Biochemist: The target is a DNA-deoxyinosine glycosylase from an Acholeplasmataceae bacterium, possibly just one domain of it, and the binder is a 76-residue minibinder.

Target sequence: MEKLFHPLPPVYDENTKVLILGSFPSVKSREAKFFYMNPKNRFFQVLSALLEENLVVASIEEKVRILLKHGIGIFDVIKSCKIKGSQDASITDVEVNDLETIIRETKVEKIFLNGNLAYKLFLKYFSQFSHIAHPLPSTSPANAQYNLSDLMEKWKVILK

Starting binder: SPDEQAAAELRYMLAELDWEAYERLHEAGDPEALDYLRAFLDVLSQGGTRQAYTEGDPEGEAIYRRAQRDWAEAQQ

Structure prediction before any mutation:
């Protein structure tokens, strides 16, 4: 049973209007030192289509520039935790990131939770912001029921 | 359901963690590697996790087949 720590800084600036939060970065994202770097995660494919940008092949620096240009910030709810169990996988010892500071330093109008784990944890620890928080179907490969077209249909709400 | 989706997310995360630990410990010759190999196969057997990990994914399928082979060899 291993304690996990979030190694990545958030992506945002003072003009960020939409904040997209996941639960915790994947093994491949931590190795690559950026968010959503598992090739099977559809996040950048979805955003590329919606924003009419080429985020998939862009460098990390260019991904950040494009996100900020569109008023989009990204981060995750979990700062540290333990994940345990094989039959009843669970998450324990949760410490959350300081999302309140990000929300207060920006012009955030809407918060979108990438997946139901992120949404449940956000409501638990940040209920004071629940009125601007909206769940979206996970872009992770764990959400096998949603193909790219299905995700784009649900995710298009981030543009409003 | 939202709870079932959250559980699926956790299982997929755990599968990735178990496989990473298995590879690292196996390369080091550490006998604890087998605990993670069993945990990996166990979590893949649950709630559609195997399909999410392997379907349309040659790398995931290769990992699953290697895990099965390594486990079978360890039981001999």
């Amino acid at each position: 049973m291993e304690k996990l720590f979030h190694p990545l800084p958030p992506v945002y600036d003072e003009n960020t209007k939409v904040l997209i939060l996941g639960s915790f970065p994947s093994v491949k994202s931590r190795e690559a030192k950026f968010f959503y770097m598992n090739p099977k995660n559809r996040f950048f494919q979805v955003l590329s289509a919606l924003l009419e940008e080429n985020l998939v092949v862009a460098s990390i620096e260019e991904k950040v520039r494009i996100l900020l240009k569109h008023g989009i910030g990204i981060f995750d709810v979990i700062k540290s935790c333990k994940i345990k169990g094989s039959q009843d996988a669970s998450i324990t010892d949760v410490e959350v990131n300081d999302l309140e500071t990000i929300i207060r330093e920006t012009k955030v109008e809407k918060i979108f939770l990438n997946g139901n784990l992120a949404y449940k944890l956000f409501l638990k620890y940040f209920s004071q912001f629940s009125h601007i928080a909206h769940p979206l179907p996970s872009t992770s490969p764990a959400n096998a029921q949603y193909n790219l077209s299905d995700l784009m249909e649900k995710w298009k709400v981030i543009l409003k | 359901s939202p709870d079932e989706q959250a559980a699926a997310e956790l299982r997929y995360m755990l599968a990735e963690l178990d496989w990473e630990a298995y590879e690292r410990l196996h390369e080091a010759g550490d006998p604890e590697a087998l605990d993670y190999l069993r945990a990996f196969l166990d979590v893949l057997s649950q709630g559609g996790t195997r399909q999410a990990y392997t379907e349309g994914d040659p790398e995931g399928e290769a990992i699953y087949r290697r895990a099965q082979r390594d486990w079978a060899e360890a039981q001999q």

How does the binder sit?

Structural biologist: Every structure and outcome here comes from computer prediction, with no laboratory measurement of binding. Helix 1 makes most of the contacts. Its Glu9 hydrogen-bonds to the backbone of target Asn116 and Leu117, while its Leu10, Met13, Leu14 and Leu17 cover a largely nonpolar stretch that includes target Leu4, Phe24, Ile83 and Ile91. Binder Asp3, Asp57 and Glu59 form salt bridges with target Lys120, Lys40 and Lys28, respectively. This is our template, the best design so far, on which each step's replacements are made.

Biochemist: What happens with Ala6 to Pro and Val43 to Pro?

Structural biologist: Predicted affinity falls sharply. Ala6 rests against target Asn116 and Leu117, and Val43 only grazes target Ser86; the variant has no reliable placement. Both positions are helical, and proline lacks the backbone NH a helix uses, so distortion of the binder is a likely cause.

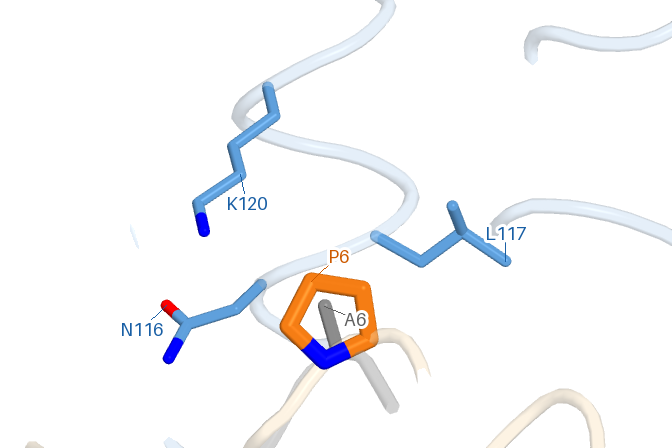
Ala6 to Pro near target Asn116, Leu117 and Lys120, with the old side chain gray, the new one orange and target residues blue. Throughout, dashed lines are the polar contacts of just the one model drawn; only those that persist from model to model count as bonds in the text.

Biochemist: Next come Glu9 to Ser, Tyr12 to Val, Leu17 to Ile and Gln46 to Leu.

Structural biologist: They are expected to reduce affinity greatly, and the binding mode becomes uncertain. In the template, Tyr12 lies against target Pro141 and Ala142, Leu17 against target Leu4 and Ile83, and Gln46 hydrogen-bonds to the backbone of target Ser86. Serine probably cannot reach Glu9's backbone partners, and valine covers less surface than tyrosine, but no single replacement can be blamed.

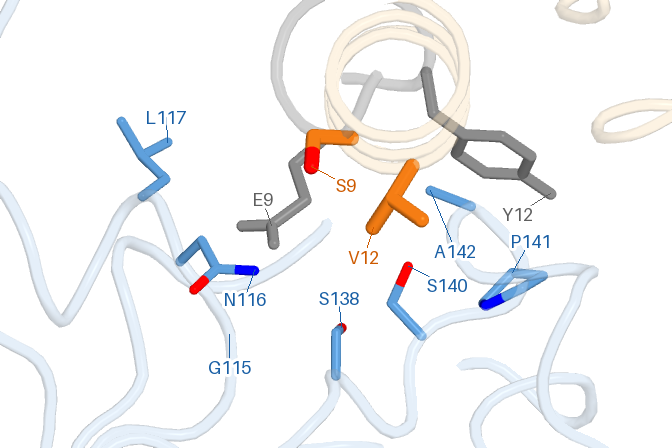
Glu9 to Ser and Tyr12 to Val, with target Asn116, Leu117, Pro141 and Ala142.

Biochemist: And Gln5 to Leu with Tyr12 to Lys?

Structural biologist: This pair is expected to hurt badly. Gln5 normally touches target Asn116, a polar neighbor that leucine cannot hydrogen-bond with. Lysine trades the ring lying on target Pro141 for a flexible, charged chain. Either could matter, and the new contacts cannot be predicted dependably.

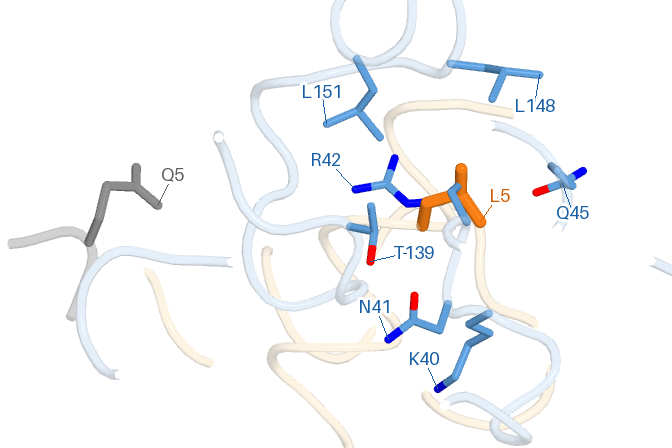
Gln5 to Leu, drawn with target Lys40, Asn41, Arg42 and Gln45.

Biochemist: What about Ala7 to Arg and Thr49 to Ser?

Structural biologist: Predicted affinity falls. Neither position has a lasting contact with the target before or after, so the contacts do not explain the loss.

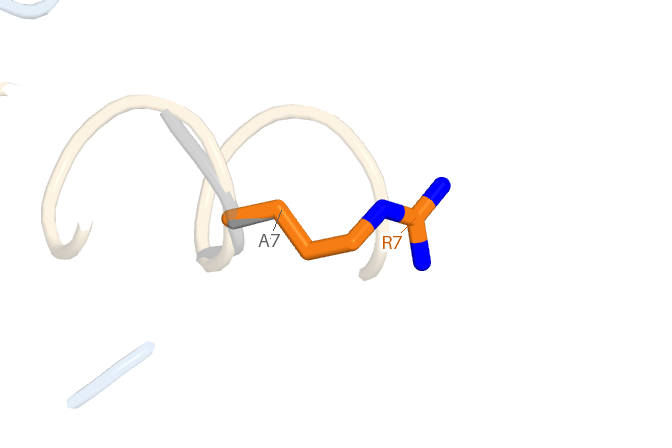
Ala7 to Arg, with no target residue near enough to draw.

Biochemist: How do Ala39 to Asp and Tyr53 to Arg fare?

Structural biologist: Predicted affinity rises, and this becomes the template. Ala39 only brushes target Ser86, whereas Asp39 sits against target Gly85 and Ala89. Arg53 just reaches target Lys40, where Tyr53 had no steady partner.

The binder also shifts. Met13 moves from target Ile83 to Ile91, Leu10 leaves target Ala89 and Ser90, Leu14 gains target Ser90, and Glu16 gains target Ser26. The benefit may lie in this reseating as much as in either side chain.

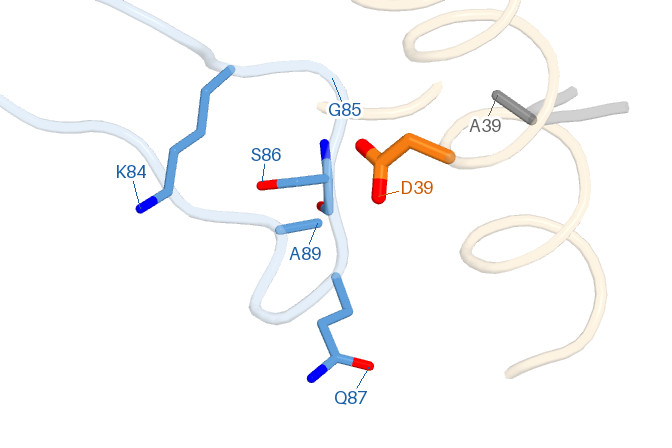
Ala39 to Asp beside target Gly85, Ser86 and Ala89.

Biochemist: Now take Leu14 to Gly and Ala21 to Lys.

Structural biologist: A large drop in affinity is predicted, with no trustworthy arrangement of the complex. Leu14 covers target Ala89 and Ser90, and Ala21 touches target Glu2. Glycine removes that cover and tends to loosen helices, which may outweigh any attraction between the new lysine and target Glu2.

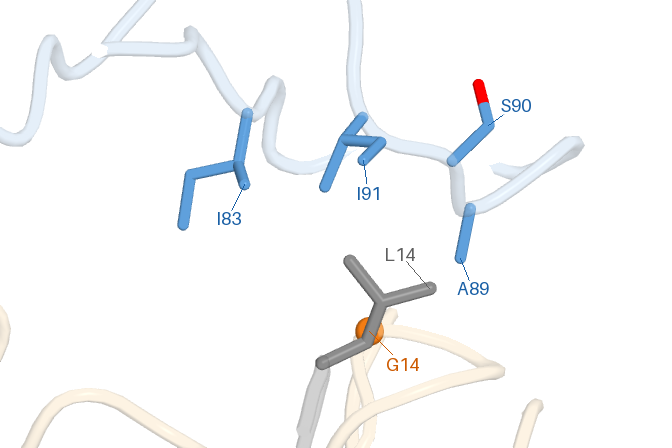
Leu14 to Gly, with target Ile83, Ala89, Ser90 and Ile91.

Biochemist: What of Ala6 to His, Glu16 to Leu, Asp35 to Gln and Asp39 to Thr?

Structural biologist: Together they are expected to hurt severely, leaving the binder's position unclear. Histidine may be too bulky where Ala6 meets target Asn116 and Leu117, and leucine cannot make Glu16's hydrogen bond to the backbone of target Val27. Both aspartates lie against target Gly85, so several contacts are disturbed at once.

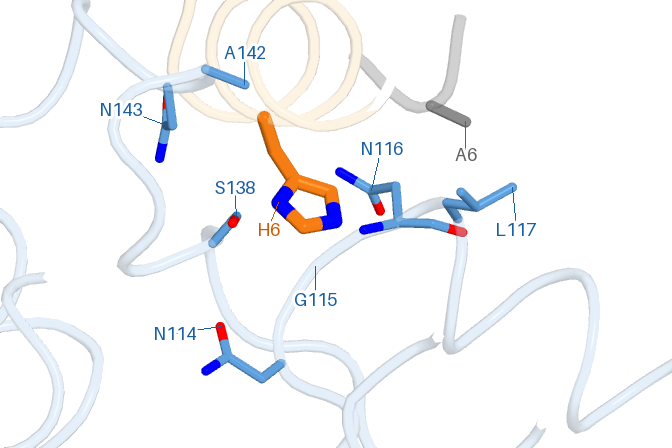
Ala6 to His, with target Gly115, Asn116 and Leu117.

Biochemist: Then Glu9 to Arg, Leu14 to Thr, Leu25 to Pro and Glu59 to Gln?

Structural biologist: Predicted affinity falls steeply, and no convincing complex emerges. Backbone NH groups, probably Glu9's partners at target Asn116 and Leu117, suit a carboxylate far better than arginine. Threonine also offers less nonpolar surface than Leu14, Pro25 may bend helix 1, and Gln59 lacks the charge to pair with target Lys28. Any of these could contribute.

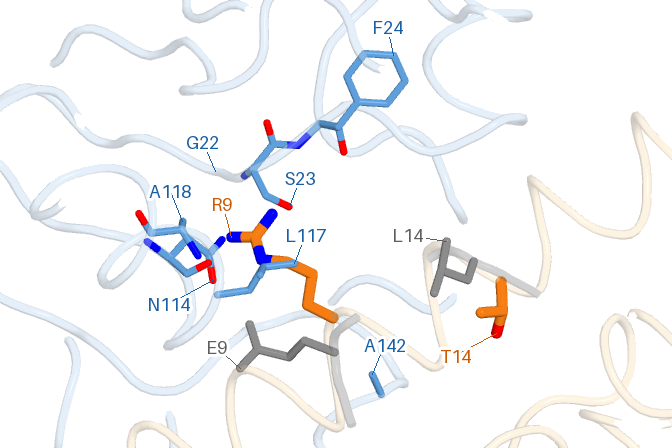
Glu9 to Arg and Leu14 to Thr, with target Phe24, Asn114 and Leu117.

Biochemist: What follows from Asp39 to Ala and Gly60 to Ala?

Structural biologist: They are expected to enhance affinity, and both enter the template. Ala39 keeps the contact with target Gly85 but not Ala89, so aspartate is evidently dispensable here. Position 60 has no steady target contact either way, though alanine may stabilize helix 4 better than glycine. Elsewhere, Arg53 gains a backbone hydrogen bond to target Lys40, and Glu20 loses touch with target Val27. The two replacements' shares cannot be separated.

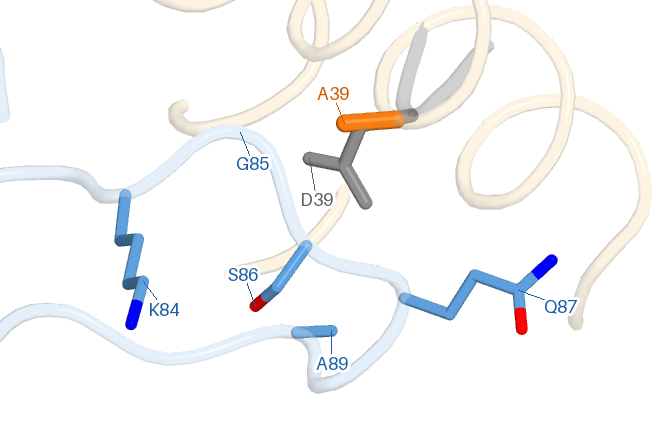
Asp39 to Ala beside target Gly85, Ser86 and Ala89.

Biochemist: Consider Glu9 to Ile, Tyr36 to Pro, Gln46 to Leu and Asp57 to Glu.

Structural biologist: These are expected to reduce affinity drastically, with no dependable fit. Isoleucine cannot make Glu9's hydrogen bonds. Tyr36 lies along target Ile83, Lys84 and Gly85 and bonds to the backbone of target Glu2 and Ile83; proline would forfeit much of that and strain helix 2. The other replacements look milder, since Gln46 now has no steady partner and Glu57 retains the charge for target Lys40.

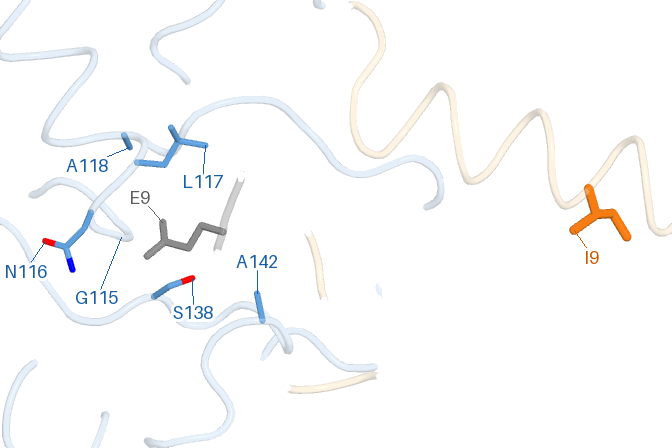
Glu9 to Ile, with target Gly115, Asn116, Leu117 and Ser138.

Biochemist: How about Gln5 to Asn and Leu25 to Ile?

Structural biologist: Predicted affinity falls a long way, and the binder cannot be placed with confidence. Gln5 now hydrogen-bonds to target Asn116, and Leu25 rests on target Glu2. Asparagine may be too short, and isoleucine's branch near the backbone may fit poorly, though the contacts hardly account for so large a loss.

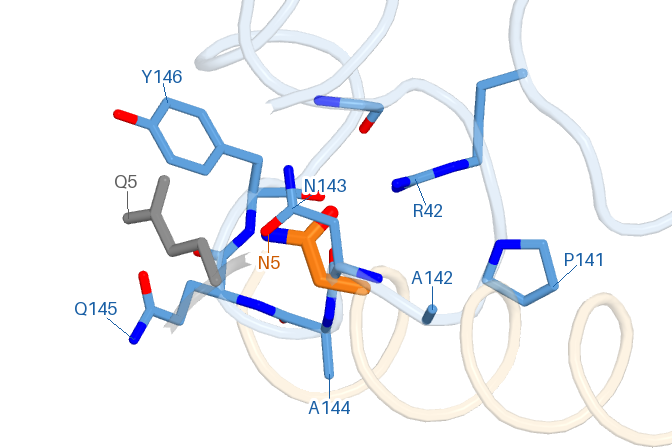
Gln5 to Asn, drawn with target Pro141, Ala142 and Gln145.

Biochemist: And Ala6 to Gly, Leu10 to Met, Leu14 to Pro and Leu17 to Val?

Structural biologist: The set is expected to hurt greatly, and the binding geometry is unresolved. All four sit on helix 1's contact face, with Leu10 against target Ile91 and Leu117. Glycine and proline probably weaken the helix, while valine has less reach toward target Leu4 and Ile83. Methionine cannot be judged in such company.

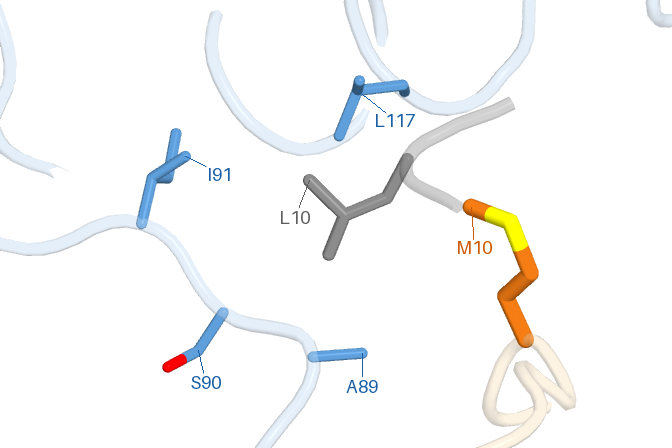
Leu10 to Met, with target Ala89, Ser90, Ile91 and Leu117.

Biochemist: What do Glu16 to Asp and Arg53 to Ile do?

Structural biologist: Predicted affinity is essentially unchanged, so the template stays. Asp16 keeps the contacts with target Ser26 and Val27 and adds a hydrogen bond to the latter's backbone, while Glu20 regains target Val27. Ile53 preserves the backbone bond to target Lys40. Extra contacts need not bring a predicted gain.

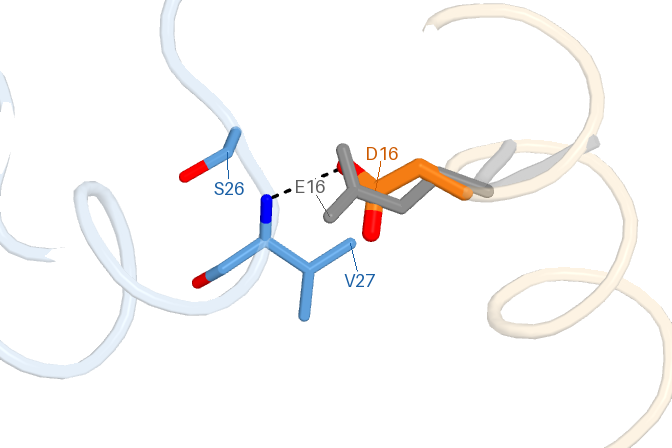
Glu16 to Asp beside target Ser26 and Val27.

Biochemist: Suppose Glu16 to Asp comes with Arg38 to Gln, Gly48 to Asn and Arg53 to Tyr.

Structural biologist: That combination is expected to help, and all four carry forward. Asn48, in a loop, hydrogen-bonds to the backbone of target Ala142, where glycine made no steady contact. Asp16 bonds to the backbone of target Val27 but leaves Ser26, Gln38 gives up a faint contact with target Gln87, and Tyr53 retains the backbone bond to target Lys40. Tyr12 also gains a hydrogen bond to target Asn38, and Glu20 touches target Val27. Since Asp16 brought no net gain in the previous step, Asn48 is a plausible contributor, but it is not tested alone.

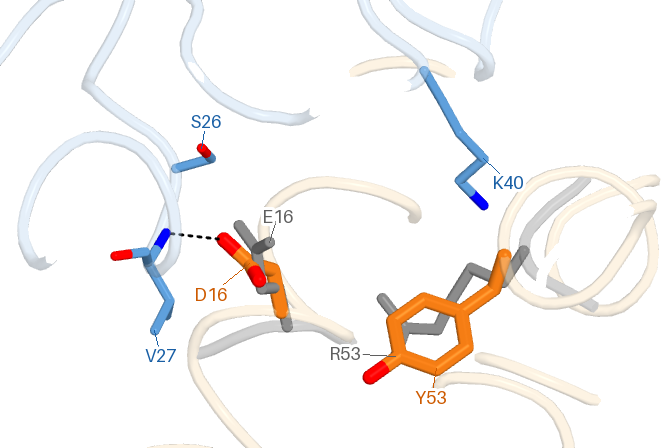
Glu16 to Asp and Arg53 to Tyr, with target Ser26, Val27 and Lys40.

Biochemist: Where do Leu17 to Ile and Glu20 to Asp lead?

Structural biologist: To a large fall in predicted affinity. Ile17 still touches target Leu4 and Ile83, but the shorter Asp20 loses Glu20's salt bridge with target Arg30 and lies near the like-charged target Glu31. The binder shifts, Tyr12 loses its bond to target Asn38, and Met13 leaves target Ile91 and Leu117. The worse charge pairing is a likely cause, although isoleucine's shape may contribute.

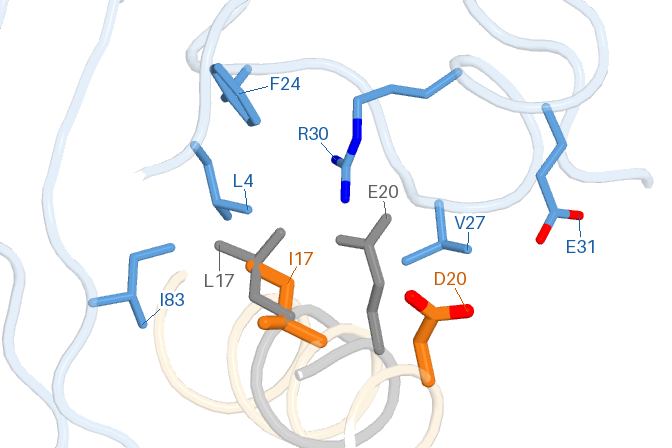
Leu17 to Ile and Glu20 to Asp, with target Leu4, Arg30, Glu31 and Ile83.

Biochemist: And Asp35 to Glu with Tyr53 to Phe?

Structural biologist: Predicted affinity holds about level, and the template is kept. Glu35 touches target Gly85 as aspartate does, and Phe53 maintains the backbone bond to target Lys40, suggesting that the tyrosine hydroxyl matters little.

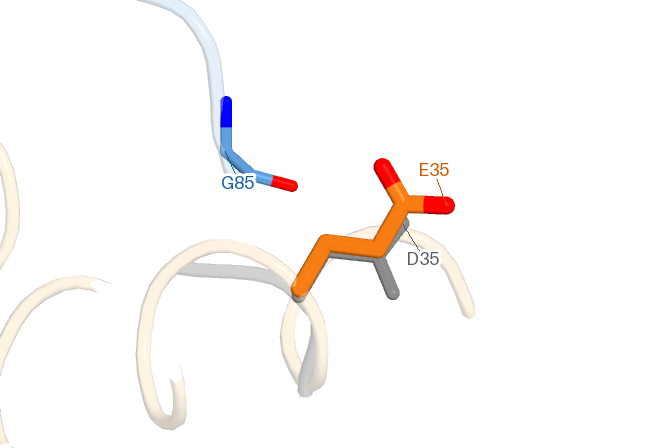
Asp35 to Glu beside target Gly85.

Biochemist: Which design is best overall?

Structural biologist: The template from step 14, with a confidently modelled interface and much higher predicted affinity than the start. It differs by Asp16, Gln38, Asn48 and Ala60, since positions 39 and 53 have returned to their original residues.

Final binder: SPDEQAAAELRYMLADLDWEAYERLHEAGDPEALDYLQAFLDVLSQGNTRQAYTEGDPEAEAIYRRAQRDWAEAQQ

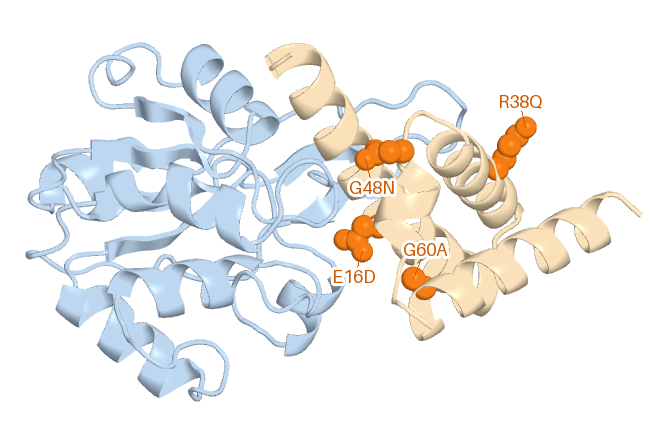
The final complex, with the target pale blue, the binder pale orange and side chains that differ from the start as orange spheres.

Biochemist: So what does this target want from a binder?

Structural biologist: The predictions favor an unbroken helix 1 with a small Ala6 and nonpolar Leu10, Met13, Leu14 and Leu17 spanning target Leu117, Ile91, Ala89, Ile83 and Leu4. They favor polar groups that reach the target's backbone: Glu9 at target Asn116 and Leu117, Asp16 at target Val27, Tyr36 at target Glu2 and Ile83, and Asn48 at target Ala142. Binder Gln5 and Tyr12 add hydrogen bonds to target Asn116 and Asn38. Acidic binder residues at 3, 20, 57 and 59 pair with target Lys120, Arg30, Lys40 and Lys28, while positions 35, 39 and 53 tolerate some variety.

The predictions disfavor proline or glycine in the contacting helices, bulk at position 6, loss of the acid at 9 or the ring at 12, and shorter side chains at 5 or 20. Because the replacements come in groups, each of these preferences remains an inference.